The target is the sulfurtransferase complex subunit TusB from a Candidatus Manganitrophaceae bacterium.

Target sequence: MNKKKTLHILKNKKDQTPLDFIKQIEGAQKIAIILIQNAVLMDLSVLKTQPLVLAEDPCVNIKTSHQKISYEEMLAMIFEYDAVVSW

Starting nanobody (VHH), numbered sequentially along the chain: QVQLQESGGGLVQAGGSLRLSCAASGRNVSGYVYGWFRQAPGKEREFVAAIRWSDGSTKYVDSVKGRFTISRDNSKNTVYLEMNSLKPEDTAVYYCGAQFPPPTGYNKADNVDYWGQGTQVTVSS

Co-folded model of the target and the binder:
Amino acid sequence: MNKKKTLHILKNKKDQTPLDFIKQIEGAQKIAIILIQNAVLMDLSVLKTQPLVLAEDPCVNIKTSHQKISYEEMLAMIFEYDAVVSW
Amino acid sequence: QVQLQESGGGLVQAGGSLRLSCAASGRNVSGYVYGWFRQAPGKEREFVAAIRWSDGSTKYVDSVKGRFTISRDNSKNTVYLEMNSLKPEDTAVYYCGAQFPPPTGYNKADNVDYWGQGTQVTVSS
Repeated sequence: MNKKKTLHILKNKKDQTPLDFIKQIEGAQKIAIILIQNAVLMDLSVLKTQPLVLAEDPCVNIKTSHQKISYEEMLAMIFEYDAVVSW
Repeated sequence: QVQLQESGGGLVQAGGSLRLSCAASGRNVSGYVYGWFRQAPGKEREFVAAIRWSDGSTKYVDSVKGRFTISRDNSKNTVYLEMNSLKPEDTAVYYCGAQFPPPTGYNKADNVDYWGQGTQVTVSS
């Protein structure tokens, strides 16, 4: 039986609630994390799941080492993952 | 989701060439990393090559570097594996796989989200 795939979109670097929640579930679900807005600056090293940022996001080219994805790749996740959670 | 159909396998003499095709259909075809994996009888499915559709970047297992080339054709939604200088050790069922783009692990079969049915390649000496 395949694990539930859940996409989490984080937008606020000052909000720790998503990290606490994701840490509790990342052993049971296949998690993807996309950072937008000022959340691209977040440090998610506490998690096993490493975050993704959009290559087209102007903030990404300045201050992050997170792995980049395209809009087409993000759309595939949004359409095909079992759930999308926006924080 | 994406569905995958391999073709182009067959019997070829050592030193020969084959081109495998993996036709992708469904939605969001351009949003995946595509890979070729192969499985010989009694062995685990092993990574051969991968291509990230969005930027065309590629990765190969060392044993096929310089002999195999992975590519894609946007107009046909198809991934190719050009296999040259074939050896009997290349004999296997070749599978096309698609995976969402994690930061690492392109070469791990466990990360593949969708598989094709496979195509047999047999290289005779």

All structures and binding effects described here are computed, and none has been measured.

The first variant applies G31N to the starting design, the initial running best. The binder's G31, in CDR1, only grazes the target's E72, E73 and A76. In silico, the variant's affinity declines sharply relative to the running best. No reliable pose emerges. Glycine may leave room for a close approach to the target helix, or permit a loop shape that asparagine disfavors.

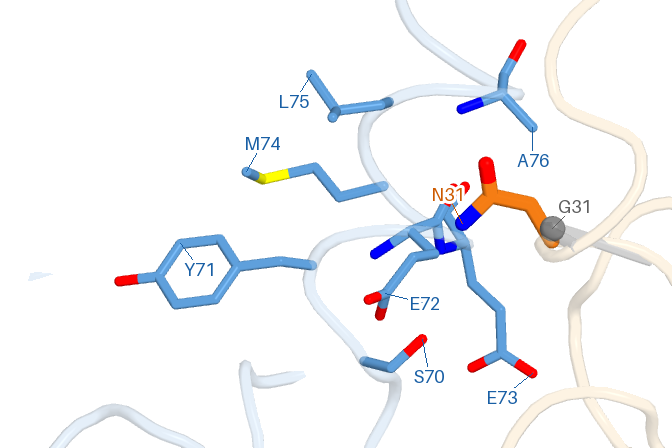
G31N laid onto the earlier pose beside target residues S70 to A76, with the old side chain gray, the new one orange and the target blue. Only one of the repeated predictions is pictured each time, with dashes for its possible hydrogen bonds; only those that persist from model to model count as bonds in the text.

Y32R replaces a CDR1 tyrosine that rests against the target's A76. When it is introduced, predicted binding is greatly weakened. The arginine forms a salt bridge with the target's E80, but the binder's Q1 and R27 lose hydrogen bonds to the target's E80 and F79, respectively, and the binder's D113 ends up near the like-charged E80. The new ion pair apparently fails to repay the disruption around it.

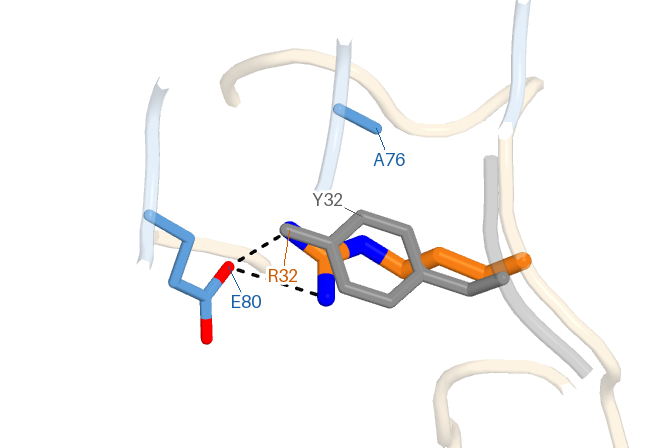
Y32R with target residues A76 and E80.

R52N and P102A are made together. In CDR2, R52 forms a salt bridge with the target's E73 and a hydrogen bond to its K68 backbone, while P102 in CDR3 just brushes the target's Q67. The prediction is that this variant binds far worse. It yields no dependable pose. Asparagine lacks arginine's charge and reach, a plausible cause, although the two swaps cannot be separated.

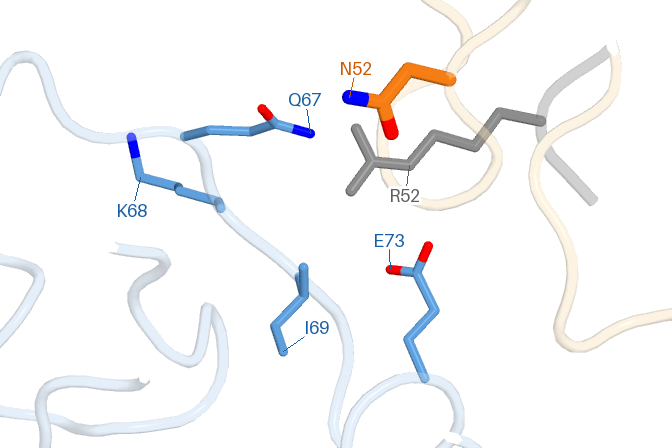
R52N with target residues Q67, K68, I69 and E73.

R52W alone changes the same arginine, the partner of the target's K68 and E73. Predicted affinity stands far below that of the running best. The binder again cannot be placed with confidence. This single swap suggests that R52 is an anchor, and that a large ring cannot substitute for a flexible, positive side chain beside a glutamate.

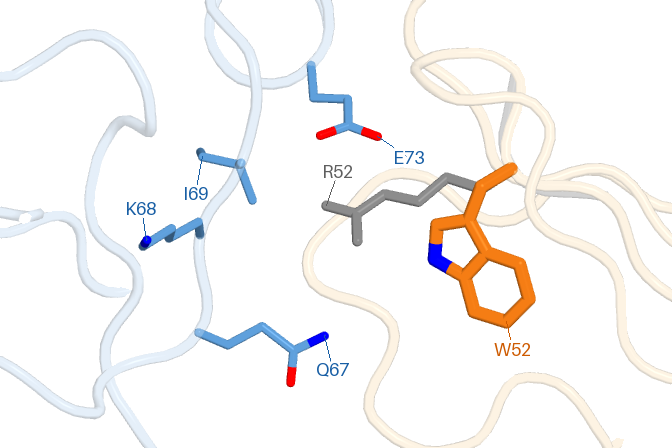
R52W laid onto the earlier pose, with target residues Q67, K68, I69 and E73.

The next variant pairs R52F with D113Y, replacing both that arginine and a CDR3 aspartate that forms salt bridges with the target's K5 and K30. It is expected to leave the binder much less able to bind. No trustworthy pose is found. Both swaps remove complementary charges, but losing R52 could suffice, so the aspartate's contribution remains unknown.

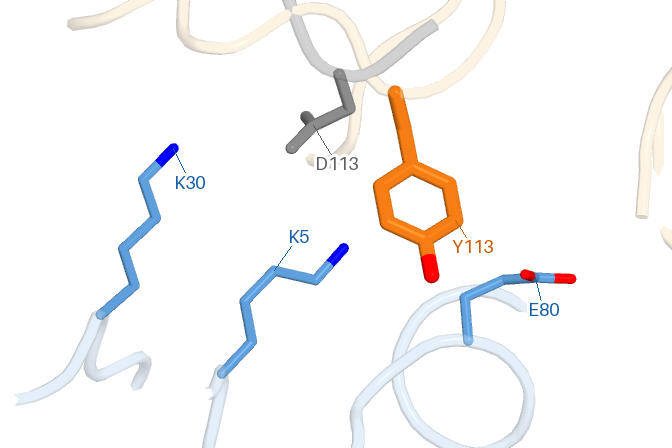
D113Y with target residues K5, K30 and E80.

P103T replaces a CDR3 proline lying against the target's Q67. In silico, its affinity is on par with the running best, and the swap is not kept. Threonine settles against the target's Q50 and L52, while the backbone of the binder's P102 gains a hydrogen bond to Q67. The loop seems able to exchange one modest set of contacts for another.

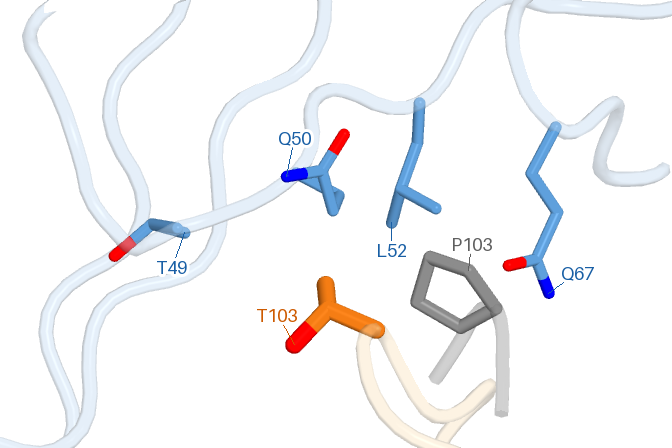
P103T with target residues T49, Q50, L52 and Q67.

R52N is next combined with P101K. Alongside the arginine's links to the target's K68 and E73, this alters a CDR3 proline nestled against the target's E73 and M77. With both swaps introduced, modelled binding is severely weakened. There is no reliable pose, and thus no sign that a lysine here can take over the arginine's pairing with E73.

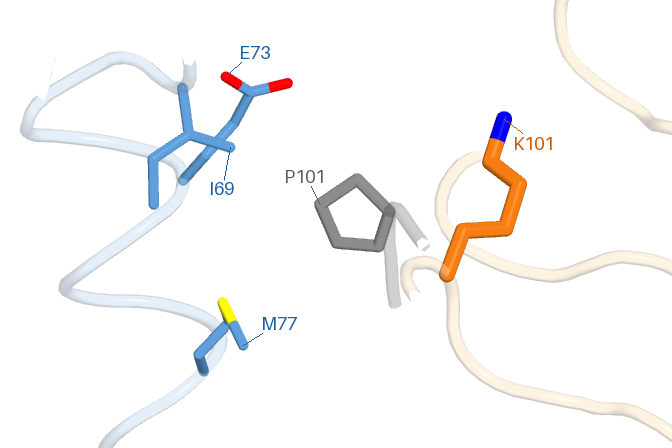
P101K with target residues I69, E73 and M77.

R27H accompanies R52Q, again replacing the partner of the target's K68 and E73. In CDR1, R27 lies along the target's F79 and E80, hydrogen-bonding to the backbone of the former and forming a salt bridge with the latter. The computed result is much poorer binding. The pose is uncertain. Glutamine can donate hydrogen bonds but is neutral, so the loss fits a need for charge at position 52, though R27H may contribute.

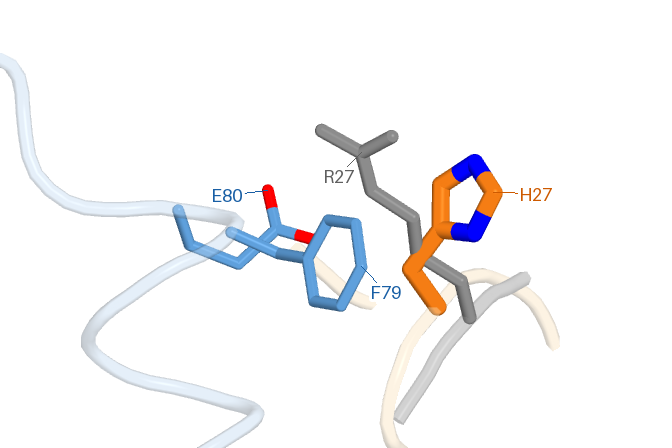
R27H laid onto the earlier pose, with target residues F79 and E80.

S30H changes a CDR1 serine in marginal contact with the target's E72. Predicted affinity stands level with that of the running best, which remains the starting design. Histidine likewise only skims E72, suggesting a peripheral position with room to spare.

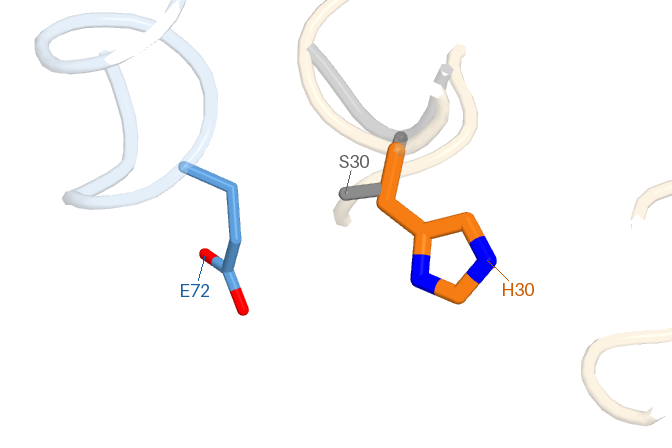
S30H with target residue E72.

Y32F and F100L are made together. The binder's Y32 rests on the target's A76, and F100 in CDR3 covers the target's A76, M77, E80 and Y81. The variant is expected to be better able to bind, and it becomes the running best. F32 only lightly touches A76 and E80, while L100 retains A76, E80 and Y81. New hydrogen bonds join the binder's P101 backbone to the target's Y81 and the binder's Y114 to E80, although D113 loses its salt bridge to the target's K30. The smaller leucine may let CDR3 seat more favorably, but this variant cannot divide the credit between the swaps.

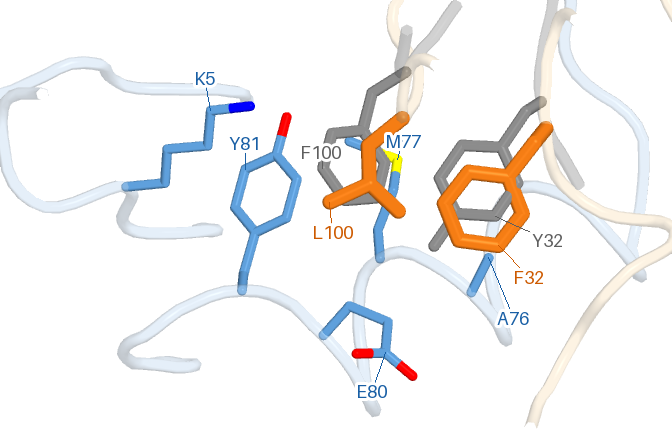
F100L and Y32F with target residues K5, A76, M77, E80 and Y81.

P103F, built on this new design, replaces the CDR3 proline beside the target's Q67. In silico, affinity improves over the running best, and the swap is carried forward. F103 lies against the target's Q67 and E73 and makes a backbone hydrogen bond to Q67, while the binder's P101 gains contact with the target's I69. Unlike proline, phenylalanine has a backbone NH available, and its ring covers more surface. Since threonine also has that NH yet brought no gain in the earlier background, the ring probably matters.

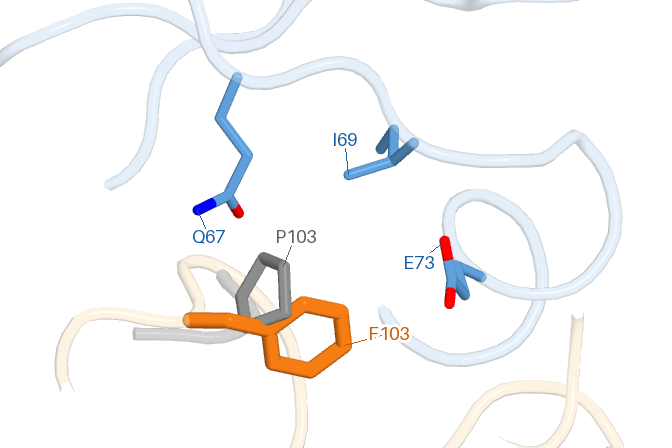
P103F with target residues Q67, I69 and E73.

S54I is paired with L100V. In CDR2, S54 hydrogen-bonds to the target's E73, while L100 sits on the target's A76, E80 and Y81. When these swaps are introduced, predicted binding is weakened. Isoleucine contacts the target's S70, E72 and E73 but cannot supply the hydroxyl's hydrogen bond, and valine keeps leucine's partners while adding M77. Placing a hydrocarbon against acidic residues may be costly, though either swap could be responsible.

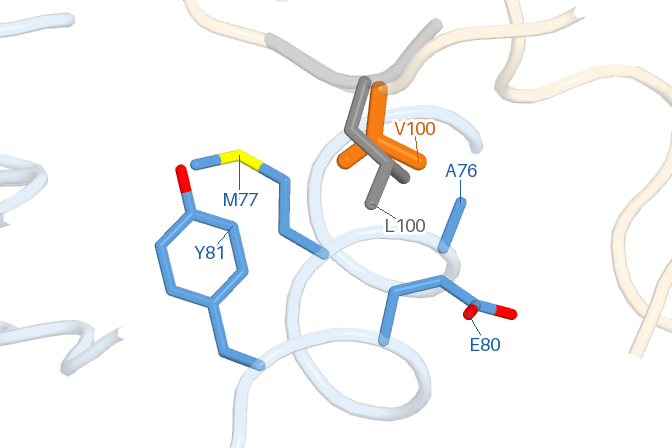
L100V with target residues A76, M77, E80 and Y81.

L100F restores the original ring in place of the leucine on the target's A76, E80 and Y81. The prediction is that this variant binds far worse. F100 regains the target's M77, and the binder's D113 recovers its salt bridge to K30. However, the binder's P101 loses its hydrogen bond to the target's Y81, P102 leaves L52, and F103 no longer rests on Q67. The ring appears to unsettle the rest of CDR3, and this isolated reversal supports a real contribution from leucine.

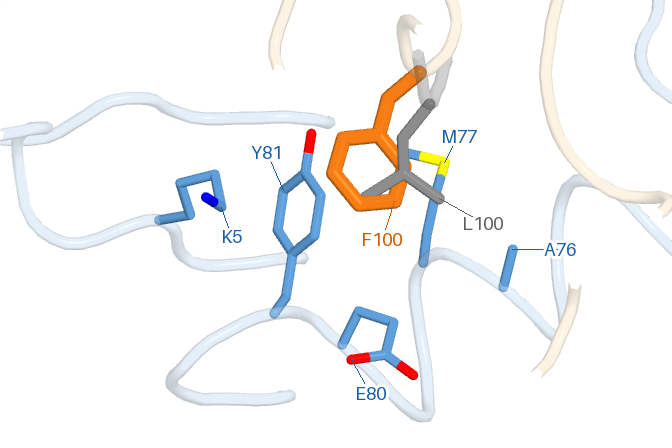
L100F with target residues K5, A76, M77, E80 and Y81.

R27Y replaces the CDR1 arginine, which in the running best simply leans on the target's F79. Computed affinity stands level with that of the running best, and the swap is not adopted. Tyrosine makes only a glancing contact with the target's E80, so position 27 seems to contribute little in this background.

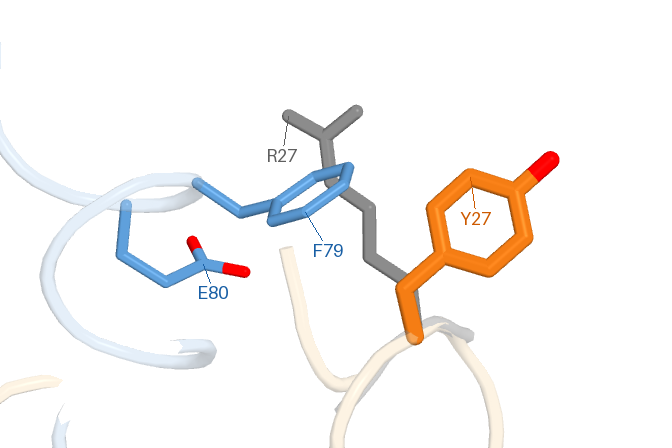
R27Y with target residues F79 and E80.

N28Y and L100W change a CDR1 asparagine touching the target's L75 and A76, and the leucine on its A76, E80 and Y81. The variant is expected to be far less able to bind. No credible pose results. Crowding around A76 is plausible and would agree with the effect of phenylalanine at position 100, but neither swap is tested alone.

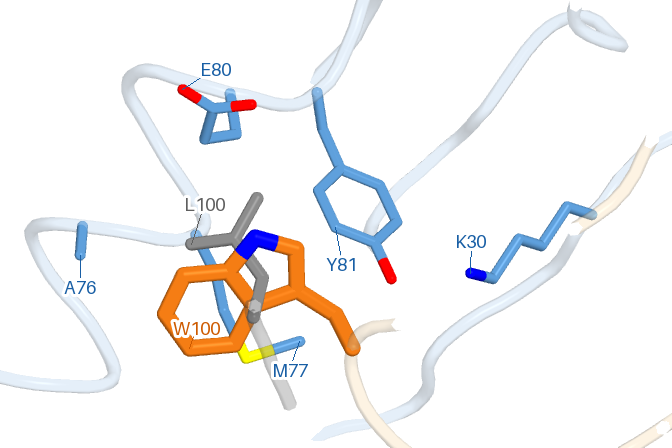
L100W with target residues K30, A76, M77, E80 and Y81.

S30D changes the CDR1 serine at the fringe of the target's E72. In silico, affinity is on par with the running best, so serine stays. Aspartate contacts E72, bringing two negative charges together with no evident net penalty. Solvent may screen the repulsion at this edge of the interface.

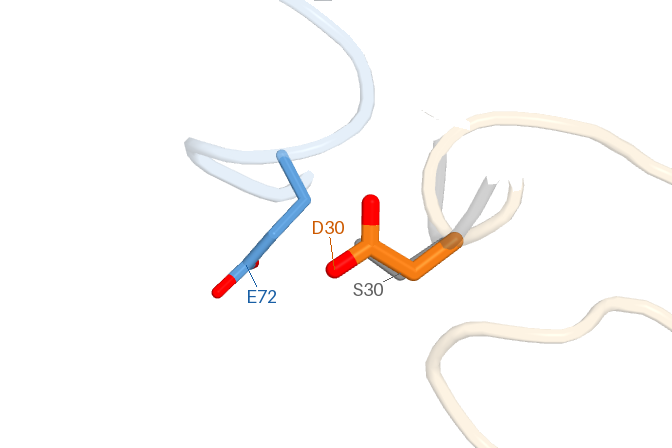
S30D with target residue E72.

G31A is combined with L100F. The binder's glycine grazed the target's E72, E73 and A76 in the starting design, and the leucine rests on A76, E80 and Y81. With both introduced, modelled binding is greatly weakened. A31 meets the target's E73 as the binder's F103 loses contact with it, and the binder's N111 and D113 engage the target's K30. Because L100F alone already causes a large decline, little can be concluded about alanine.

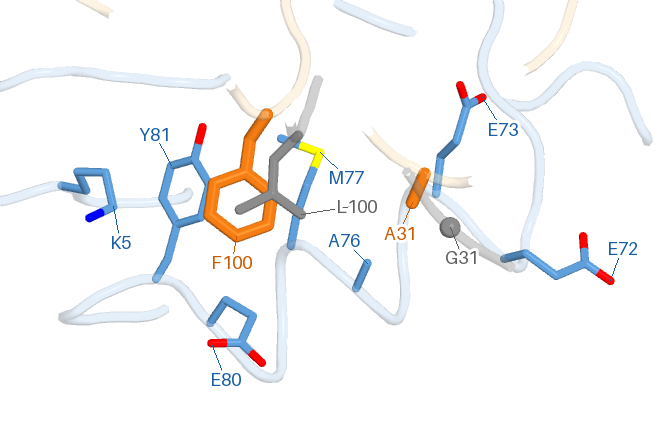
L100F and G31A with target residues K5, E72, E73, A76, M77, E80 and Y81.

F103G removes the CDR3 ring lying on the target's Q67 and E73, at a position whose backbone also hydrogen-bonds to Q67. The computed outcome is much poorer binding. Glycine scarcely reaches Q67, and the binder's P101 loses its hydrogen bond to the target's Y81. A free backbone NH is apparently insufficient, and the side chain probably both covers the target and steadies the loop.

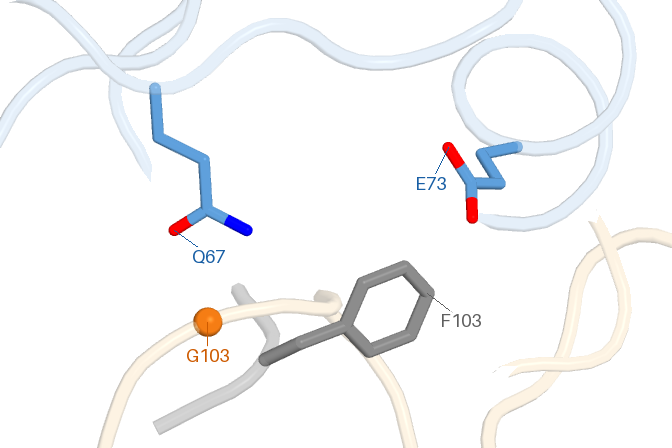
F103G with target residues Q67 and E73.

The best design overall carries Y32F, F100L and P103F. It has a confidently modelled interface and is predicted to bind better than the starting nanobody.

Final sequence: QVQLQESGGGLVQAGGSLRLSCAASGRNVSGFVYGWFRQAPGKEREFVAAIRWSDGSTKYVDSVKGRFTISRDNSKNTVYLEMNSLKPEDTAVYYCGAQLPPFTGYNKADNVDYWGQGTQVTVSS

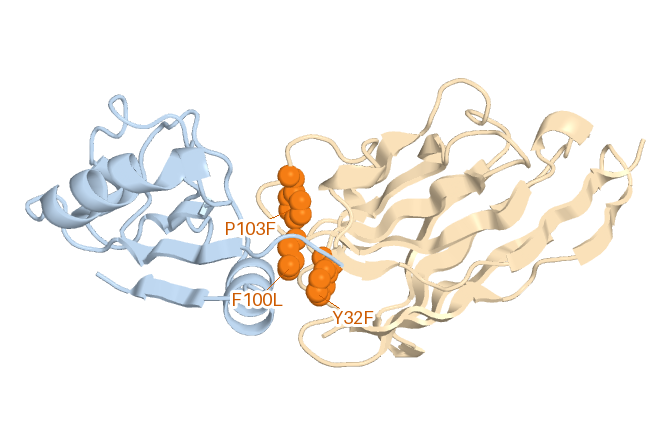
The final complex, with the target pale blue, the binder pale orange and the side chains that differ from the start as orange spheres.

The predictions favor a binder that meets the target's E73 with charged and polar groups while laying CDR3 across the neighboring surface. Arginine is preferred at binder position 52, where it reaches both E73 and the K68 backbone, and every variant lacking it fares far worse. At position 100, medium-sized leucine suits the target's A76, E80 and Y81 better than phenylalanine does. At position 103, phenylalanine is favored against the target's Q67 and E73. The binder's S54, P101, D113 and Y114 supply supporting contacts to the target's E73, Y81, K5 and E80, respectively, although their individual value, like that of F32, is untested.

Binder positions 27 and 30 tolerate the single swaps tried, without predicted gain. The predictions argue against asparagine in place of G31, arginine at position 32, an aromatic ring at position 100 and glycine at position 103. They also favor judging a swap by its effect on the whole interface, since a new salt bridge can come at the expense of the contacts around it.